# An antibody against a DUF1871 protein, edit by edit

The target is a DUF1871 domain-containing protein from Planomicrobium, possibly just one domain of it. The site is a glycine-rich loop, the helices flanking it and a nearby hydrophobic patch.

Target sequence: MVNEEMNKQAGIIMEEWDPLALGGGMYSNPIIDVIEQLQLLDDPSGLAKQIQSIYQISFGIWIPLEKCVAVSYKLLALKFEAKNII

Starting antibody Fv: VH: QVQLVQSGGEVKKPGASVKVSCKASGYTIEYSRTSWVRQAPGQGLEWMGWIVPAIGLTKYAQKVQGRVSMTIDTHTSTANMELRSLRSDDTAVYYCAKVFKLPTSSGGRYYMTVWGQGTTVTVSS VL: DVVMTQSPLSLPVTLGQPASISCRSSQSFPEYLTRFSYSWFQQRPGQSPRRLIYKISNRDSGVPDRFSGSGSGTDFTLKISRVEAEDVGVYYCMQTFNMTGTFGGGTKVEIK

All structures and outcomes here are computed predictions, not measurements. Numbering runs sequentially along each chain, and residues without a heavy-chain or light-chain label belong to the target. Each mutant is built on, and compared with, the best design so far: the baseline.

## The helix face and the hydrophobic patch

The first mutant changes heavy-chain Tyr31 to Met, light-chain Tyr32 to Gln and light-chain Leu33 to Thr. The heavy-chain tyrosine has no stable contact, while the light-chain pair covers a helix face including Gly11, Ile31 and Ile32. The modelled interaction gets much weaker. No reliable pose emerges, perhaps because polar side chains suit this greasy surface poorly.

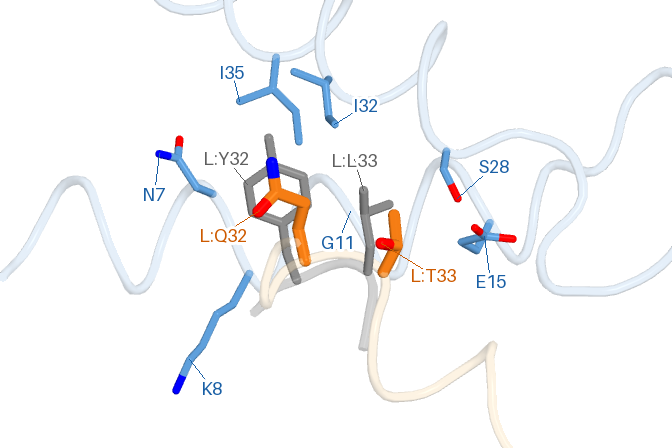
Light-chain Tyr32 to Gln and Leu33 to Thr near Gly11 and Ile32, with old side chains gray, new ones orange and target residues blue. In every panel, a dashed line is a polar contact in that particular model; the text goes by what most predictions agree on, which may be fewer bonds.

Next, heavy-chain Tyr31 goes to Leu, and heavy-chain Ile55, which rests on Phe59 and Ile61, to Ser. Predicted strength hardly moves, so neither edit stays. The serine still touches Ile61 and hydrogen-bonds to the Phe59 backbone, possibly offsetting lost packing.

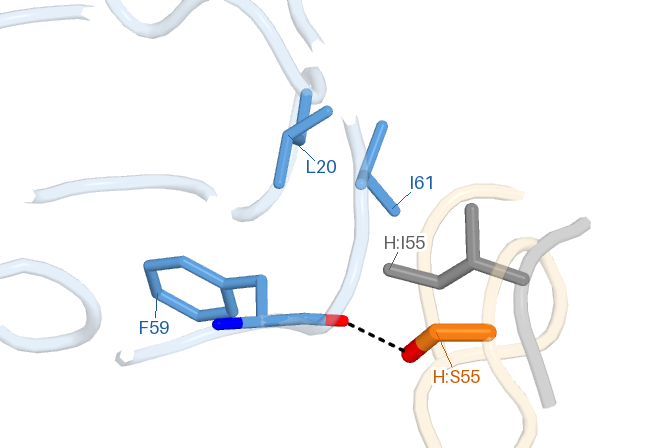
Heavy-chain Ile55 to Ser beside Phe59 and Ile61.

Light-chain Pro30 to Ala and Thr96 to Met alter residues touching Ile32 and Gly25, respectively. The modelled interaction is about the same, and the baseline stands. Alanine lets go of Ile32 while methionine adds Met26, plausibly an even trade.

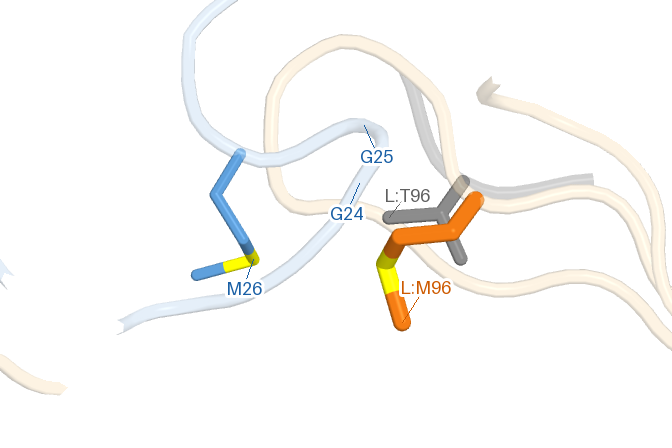
Light-chain Thr96 to Met beside Gly25 and Met26.

## Around the glycine-rich loop

Heavy-chain Arg109 to Pro, at a position without steady contacts, comes with light-chain Tyr32 to Leu and Asn98 to Arg. The asparagine hydrogen-bonds to Gly25, Ser28 and Asn29. The modelled interaction weakens sharply. With no dependable pose, the cause cannot be traced.

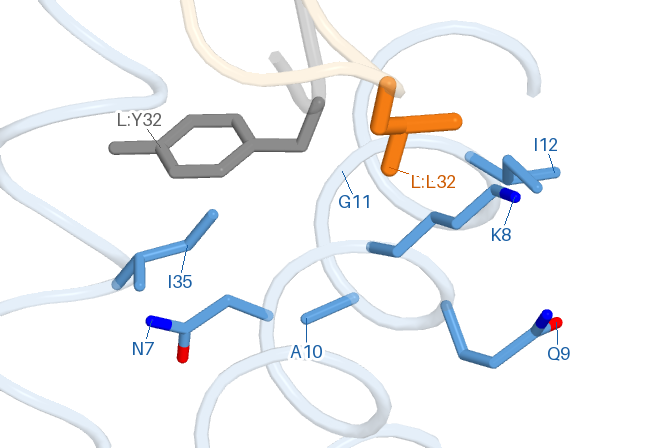
Light-chain Tyr32 to Leu near Gly11 and Ile35, overlaid on the baseline's pose.

Another mutant pairs heavy-chain Ile55 to Leu, on the Phe59 patch, with light-chain Asn98 to Leu, beside Asn29. The modelled interaction gets far weaker. The antibody cannot be placed confidently; one suspect is leucine's inability to make side-chain hydrogen bonds.

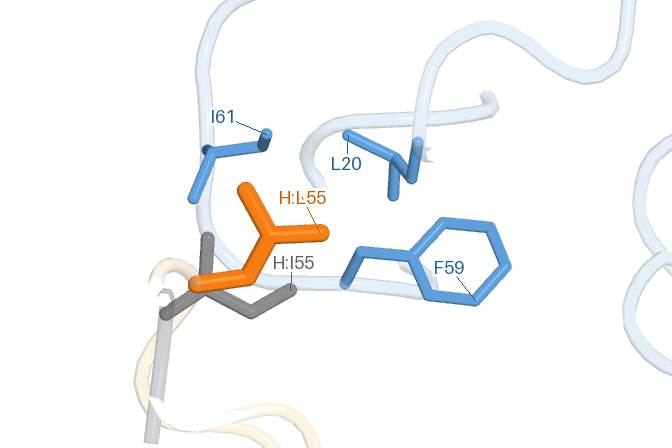
Heavy-chain Ile55 to Leu near Phe59 and Ile61, overlaid on the baseline's pose.

Now the unengaged heavy-chain Arg109 goes to Lys, and light-chain Thr96, against Gly25, to Val. The modelled interaction gets stronger, and both edits enter the baseline. Valine keeps the Gly25 contact, while lysine hydrogen-bonds to the backbone of Glu16 and Trp17. Carbonyls exposed at a helix end probably suit its positive charge, though neither edit is tested alone.

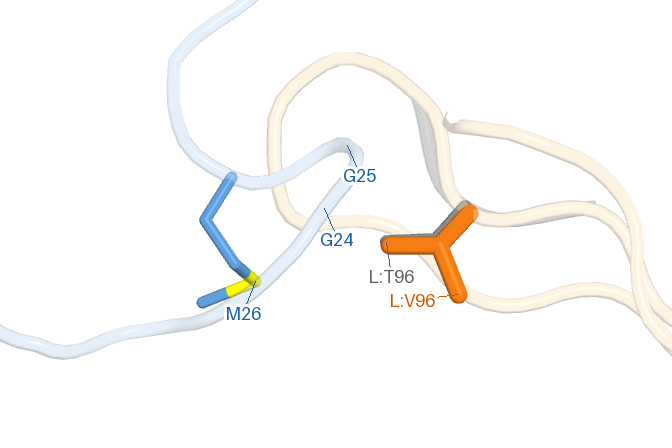
Light-chain Thr96 to Val beside Gly24, Gly25 and Met26.

Heavy-chain Arg33 to Val replaces a residue lying on Met26; heavy-chain Val99 to Lys and light-chain Phe29 to Val replace ones without lasting contacts. The result is a stronger modelled interaction, and all three carry forward. Heavy-chain Val33 meets Leu22, the new lysine grazes the loop, and heavy-chain Lys109 gains a bond to the Asp18 backbone. Pairing hydrophobic valine with leucine may contribute.

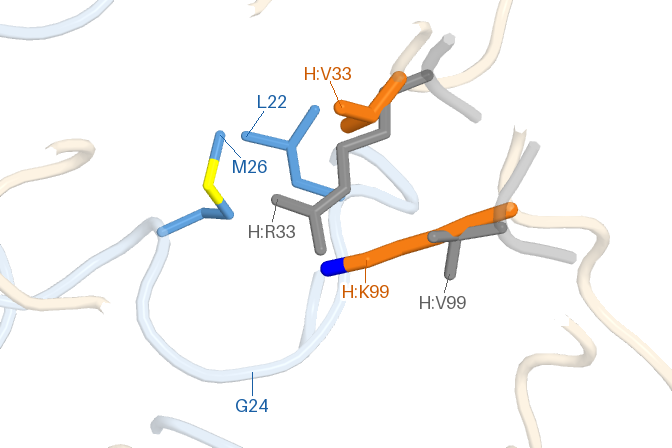
Heavy-chain Arg33 to Val and Val99 to Lys around Leu22, Gly24 and Met26.

## Aromatic contacts on the helices and loop

Light-chain Tyr32, spanning Asn7, Gly11, Ile32 and Ile35, goes to Trp, and light-chain Phe36, on Ile12 and Glu15, to Gly. This greatly weakens the modelled interaction and is discarded. Tryptophan misses Ile32 and glycine loses Ile12. A new salt bridge from light-chain Glu31 to Lys8 apparently cannot repay the lost packing.

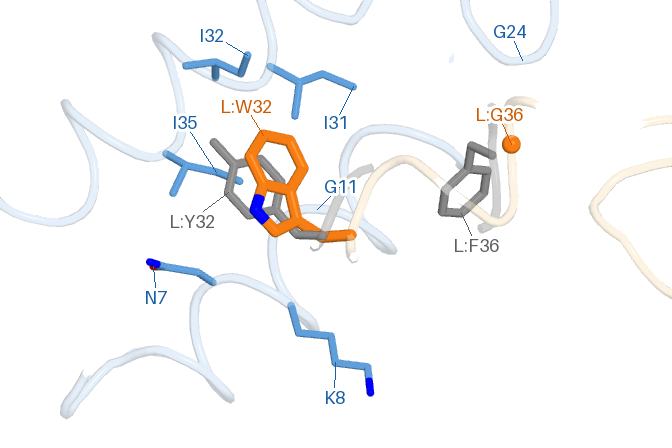
Light-chain Tyr32 to Trp and Phe36 to Gly near Gly11, Gly24 and Ile32.

Heavy-chain Ile55 to Leu returns alongside heavy-chain Tyr111 to Val. That tyrosine hydrogen-bonds to Asp18 and touches Ala21 and Gly23. The modelled interaction gets weaker, leaving the baseline unchanged. Leucine adds Leu20, but valine makes no stable contact and heavy-chain Lys109 loses backbone bonds, suggesting a looser hold on the loop.

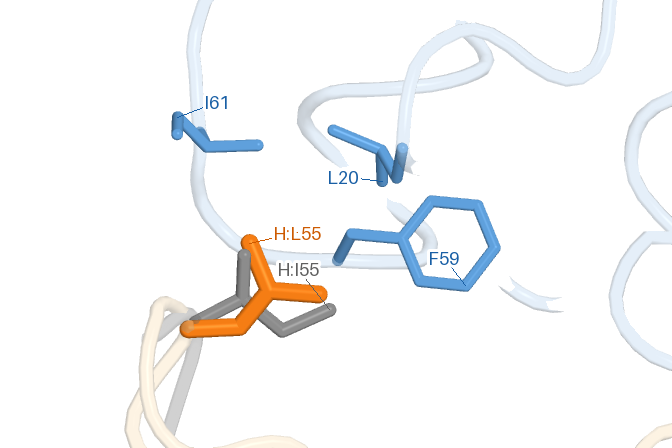
Heavy-chain Ile55 to Leu among Leu20, Phe59 and Ile61.

Light-chain Tyr32 to Met, Leu33 to Ile and Phe97 to Asn rework the packing around Ser28 and Ile32. The modelled interaction comes out weaker, and the edits are dropped. Asparagine hydrogen-bonds to Ser28, but neither of the other replacements reaches Ile32, which likely costs hydrophobic burial.

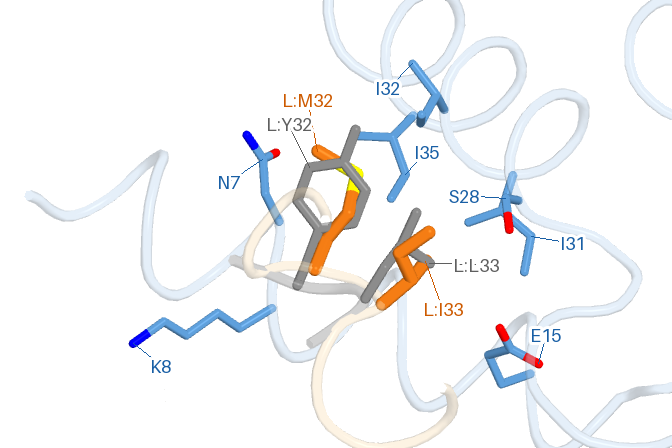
Light-chain Tyr32 to Met and Leu33 to Ile near Ile31, Ile32 and Ile35.

## Where the loop meets Ser28 and Asn29

Light-chain Leu33, against Ser28, Ile31 and Ile32, goes to Phe, while light-chain Asn98, bonded to Ser28 and Asn29, goes to Gly. The modelled interaction is much weaker. No trustworthy pose results, so crowding by the ring and a floppier antibody loop are only guesses.

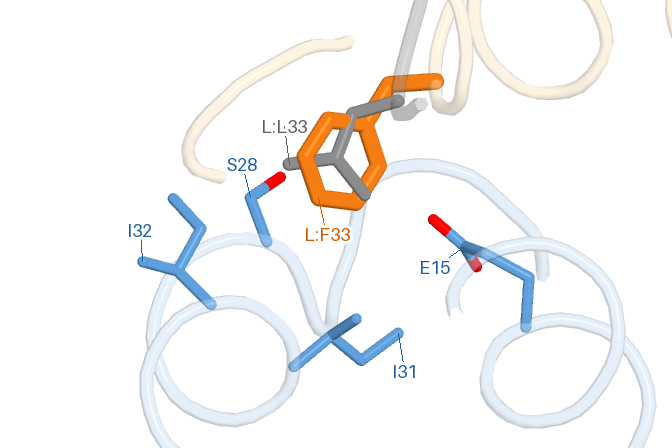
Light-chain Leu33 to Phe beside Ser28, Ile31 and Ile32.

Light-chain Asn98 to Asp joins light-chain Met99 to Gly and heavy-chain Val52 to Ser, which trim side chains touching Met26 and Leu22, respectively. The modelled interaction strengthens, making this the baseline. Aspartate and glycine both bond backbone-to-backbone with Gly25, while serine only brushes Leu22. Aspartate also hydrogen-bonds to the backbone of Ser28 and Asn29. Its negative charge may suit amides near the start of a helix, although the three edits share the credit.

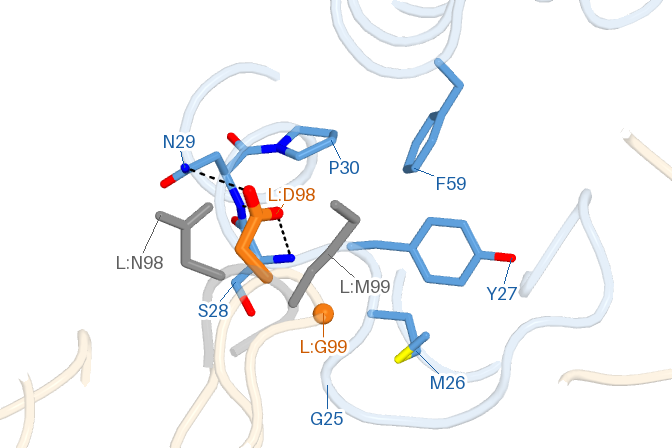
Light-chain Asn98 to Asp and Met99 to Gly beside Gly25, Ser28 and Asn29.

## Across the helices and the loop's edges

Heavy-chain Lys109, bonded to the Trp17 backbone, and light-chain Tyr32, on the helix face, both go to Val. The modelled interaction weakens steeply. The Trp17 bond disappears, as does the tyrosine's packing on Gly11 and Ile32; valine seems too short for either job.

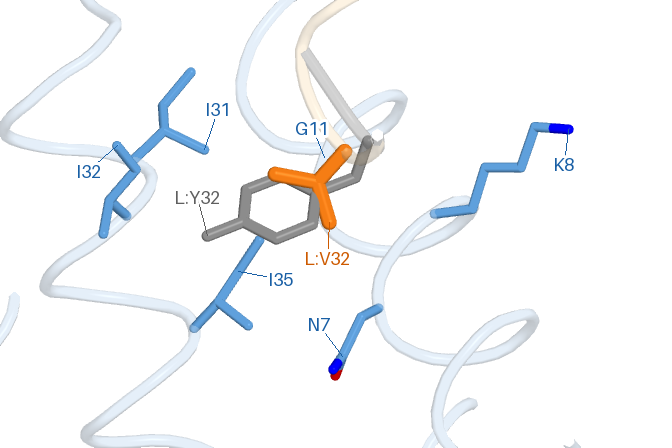
Light-chain Tyr32 to Val near Gly11, Ile32 and Ile35.

Heavy-chain Ser32, which hydrogen-bonds to the Ala21 backbone, and light-chain Phe97, which leans on Ser28, both go to Tyr. A weaker modelled interaction follows. The Ser28 contact survives, but the Ala21 bond and a salt bridge from light-chain Lys55 to Glu16 vanish, which may explain the decline.

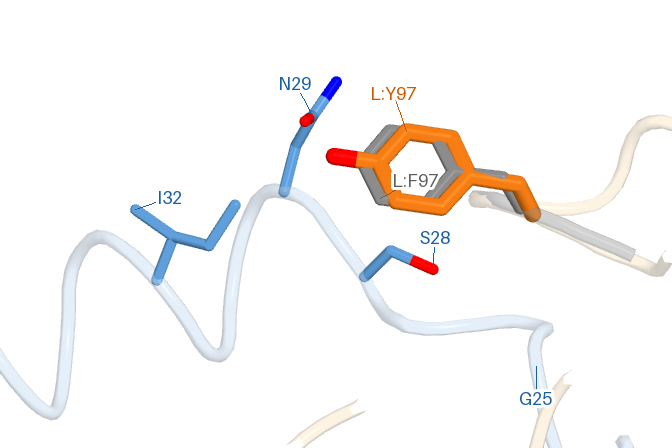
Light-chain Phe97 to Tyr beside Ser28 and Asn29.

Heavy-chain Leu57 to Val shortens a side chain on Phe59, and light-chain Phe36 to Leu replaces the ring on Ile12, Glu15 and Glu16. The modelled interaction becomes far weaker. Valine scarcely reaches Phe59, leucine keeps only Glu15, and neighbouring light-chain contacts slip. The smaller residues probably leave gaps.

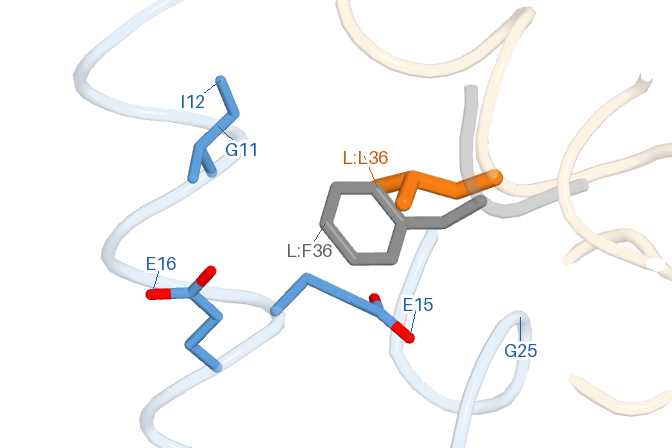
Light-chain Phe36 to Leu near Ile12, Glu15 and Glu16.

Heavy-chain Ser52, skimming Leu22, goes to Asp, and heavy-chain Leu57, on Phe59, to Ile. The modelled interaction holds about level, and neither edit is kept. Aspartate settles against Leu22 and isoleucine retains Phe59, suggesting some tolerance here.

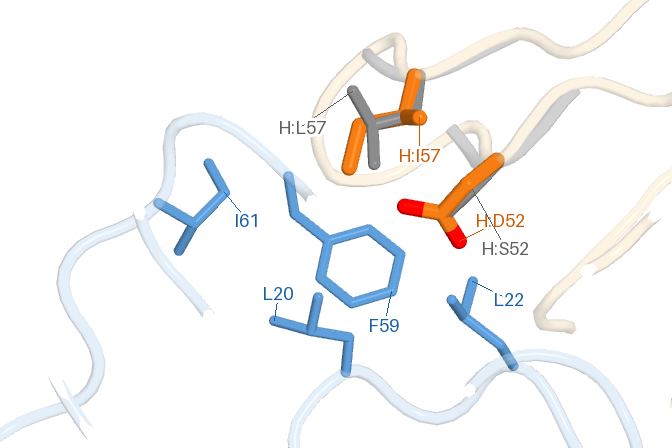
Heavy-chain Leu57 to Ile and Ser52 to Asp near Leu22 and Phe59.

Heavy-chain Tyr111 to Arg, light-chain Tyr32 to Phe and light-chain Asp98 to Asn change the partners of Asp18, the helix face and Asn29. The modelled interaction gets much weaker. Phenylalanine and asparagine preserve most contacts, though Lys8 packing and a bond to Asn29 go. Arginine abandons Asp18 and Gly23, and heavy-chain Lys109 releases Trp17, so the heavy-chain losses may matter most.

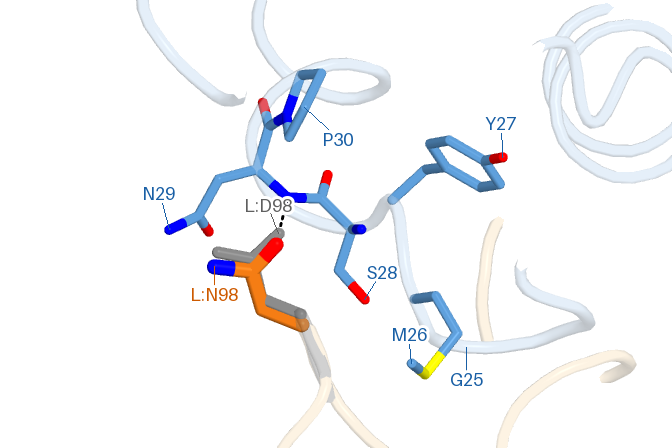
Light-chain Asp98 to Asn beside Gly25, Ser28 and Asn29.

Heavy-chain Val33 to Gly, light-chain Tyr32 to Ile and light-chain Asp98 to Thr replace residues contacting Leu22, the helix face and Ser28. The modelled interaction is far weaker. The pose is too uncertain for contacts to explain why.

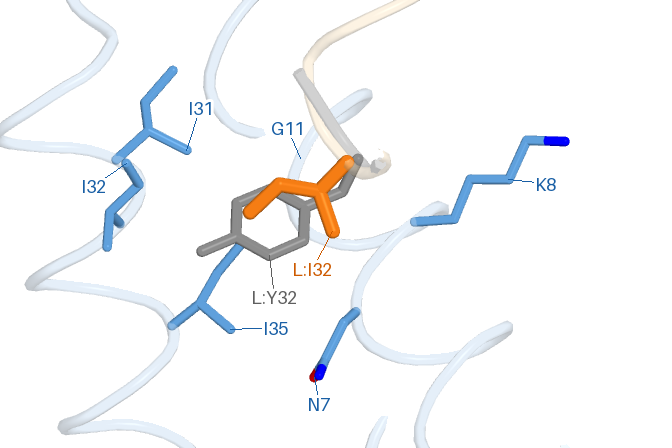
Light-chain Tyr32 to Ile near Asn7, Gly11 and Ile35.

## What this target wants

The best design, predicted to bind far more strongly than the start, carries heavy-chain Arg33 to Val, Val52 to Ser, Val99 to Lys and Arg109 to Lys, plus light-chain Phe29 to Val, Thr96 to Val, Asn98 to Asp and Met99 to Gly.

Its sequence: VH: QVQLVQSGGEVKKPGASVKVSCKASGYTIEYSVTSWVRQAPGQGLEWMGWISPAIGLTKYAQKVQGRVSMTIDTHTSTANMELRSLRSDDTAVYYCAKKFKLPTSSGGKYYMTVWGQGTTVTVSS VL: DVVMTQSPLSLPVTLGQPASISCRSSQSVPEYLTRFSYSWFQQRPGQSPRRLIYKISNRDSGVPDRFSGSGSGTDFTLKISRVEAEDVGVYYCMQVFDGTGTFGGGTKVEIK

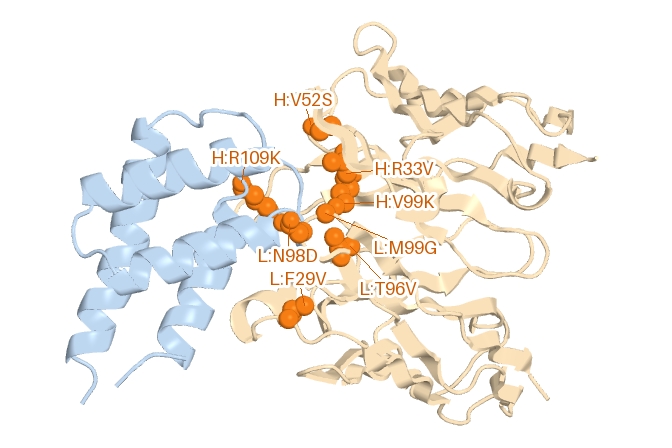
The final complex, with the target pale blue, the antibody pale orange and changed side chains as orange spheres.

Every mutant combines edits, so preferences at single positions are inferences. On the helices, the predictions favor aromatic light-chain Tyr32 and Phe36, with aliphatic light-chain Leu33 alongside. Where the loop meets Ser28, they favor a short hydrogen-bond acceptor, light-chain Asp98, followed by glycine.

Around Trp17 and Asp18, they favor long hydrogen-bond donors, heavy-chain Lys109 and Tyr111. Hydrophobic heavy-chain Val33 covers Leu22, and leucine or isoleucine at heavy-chain position 57 covers Phe59. Heavy-chain positions 52 and 55 appear to tolerate small polar residues.

The predictions argue against shrinking light-chain Phe36, giving up the hydrogen bonds at either end of the loop, or replacing light-chain Tyr32: every mutant lacking that tyrosine has a weaker modelled interaction.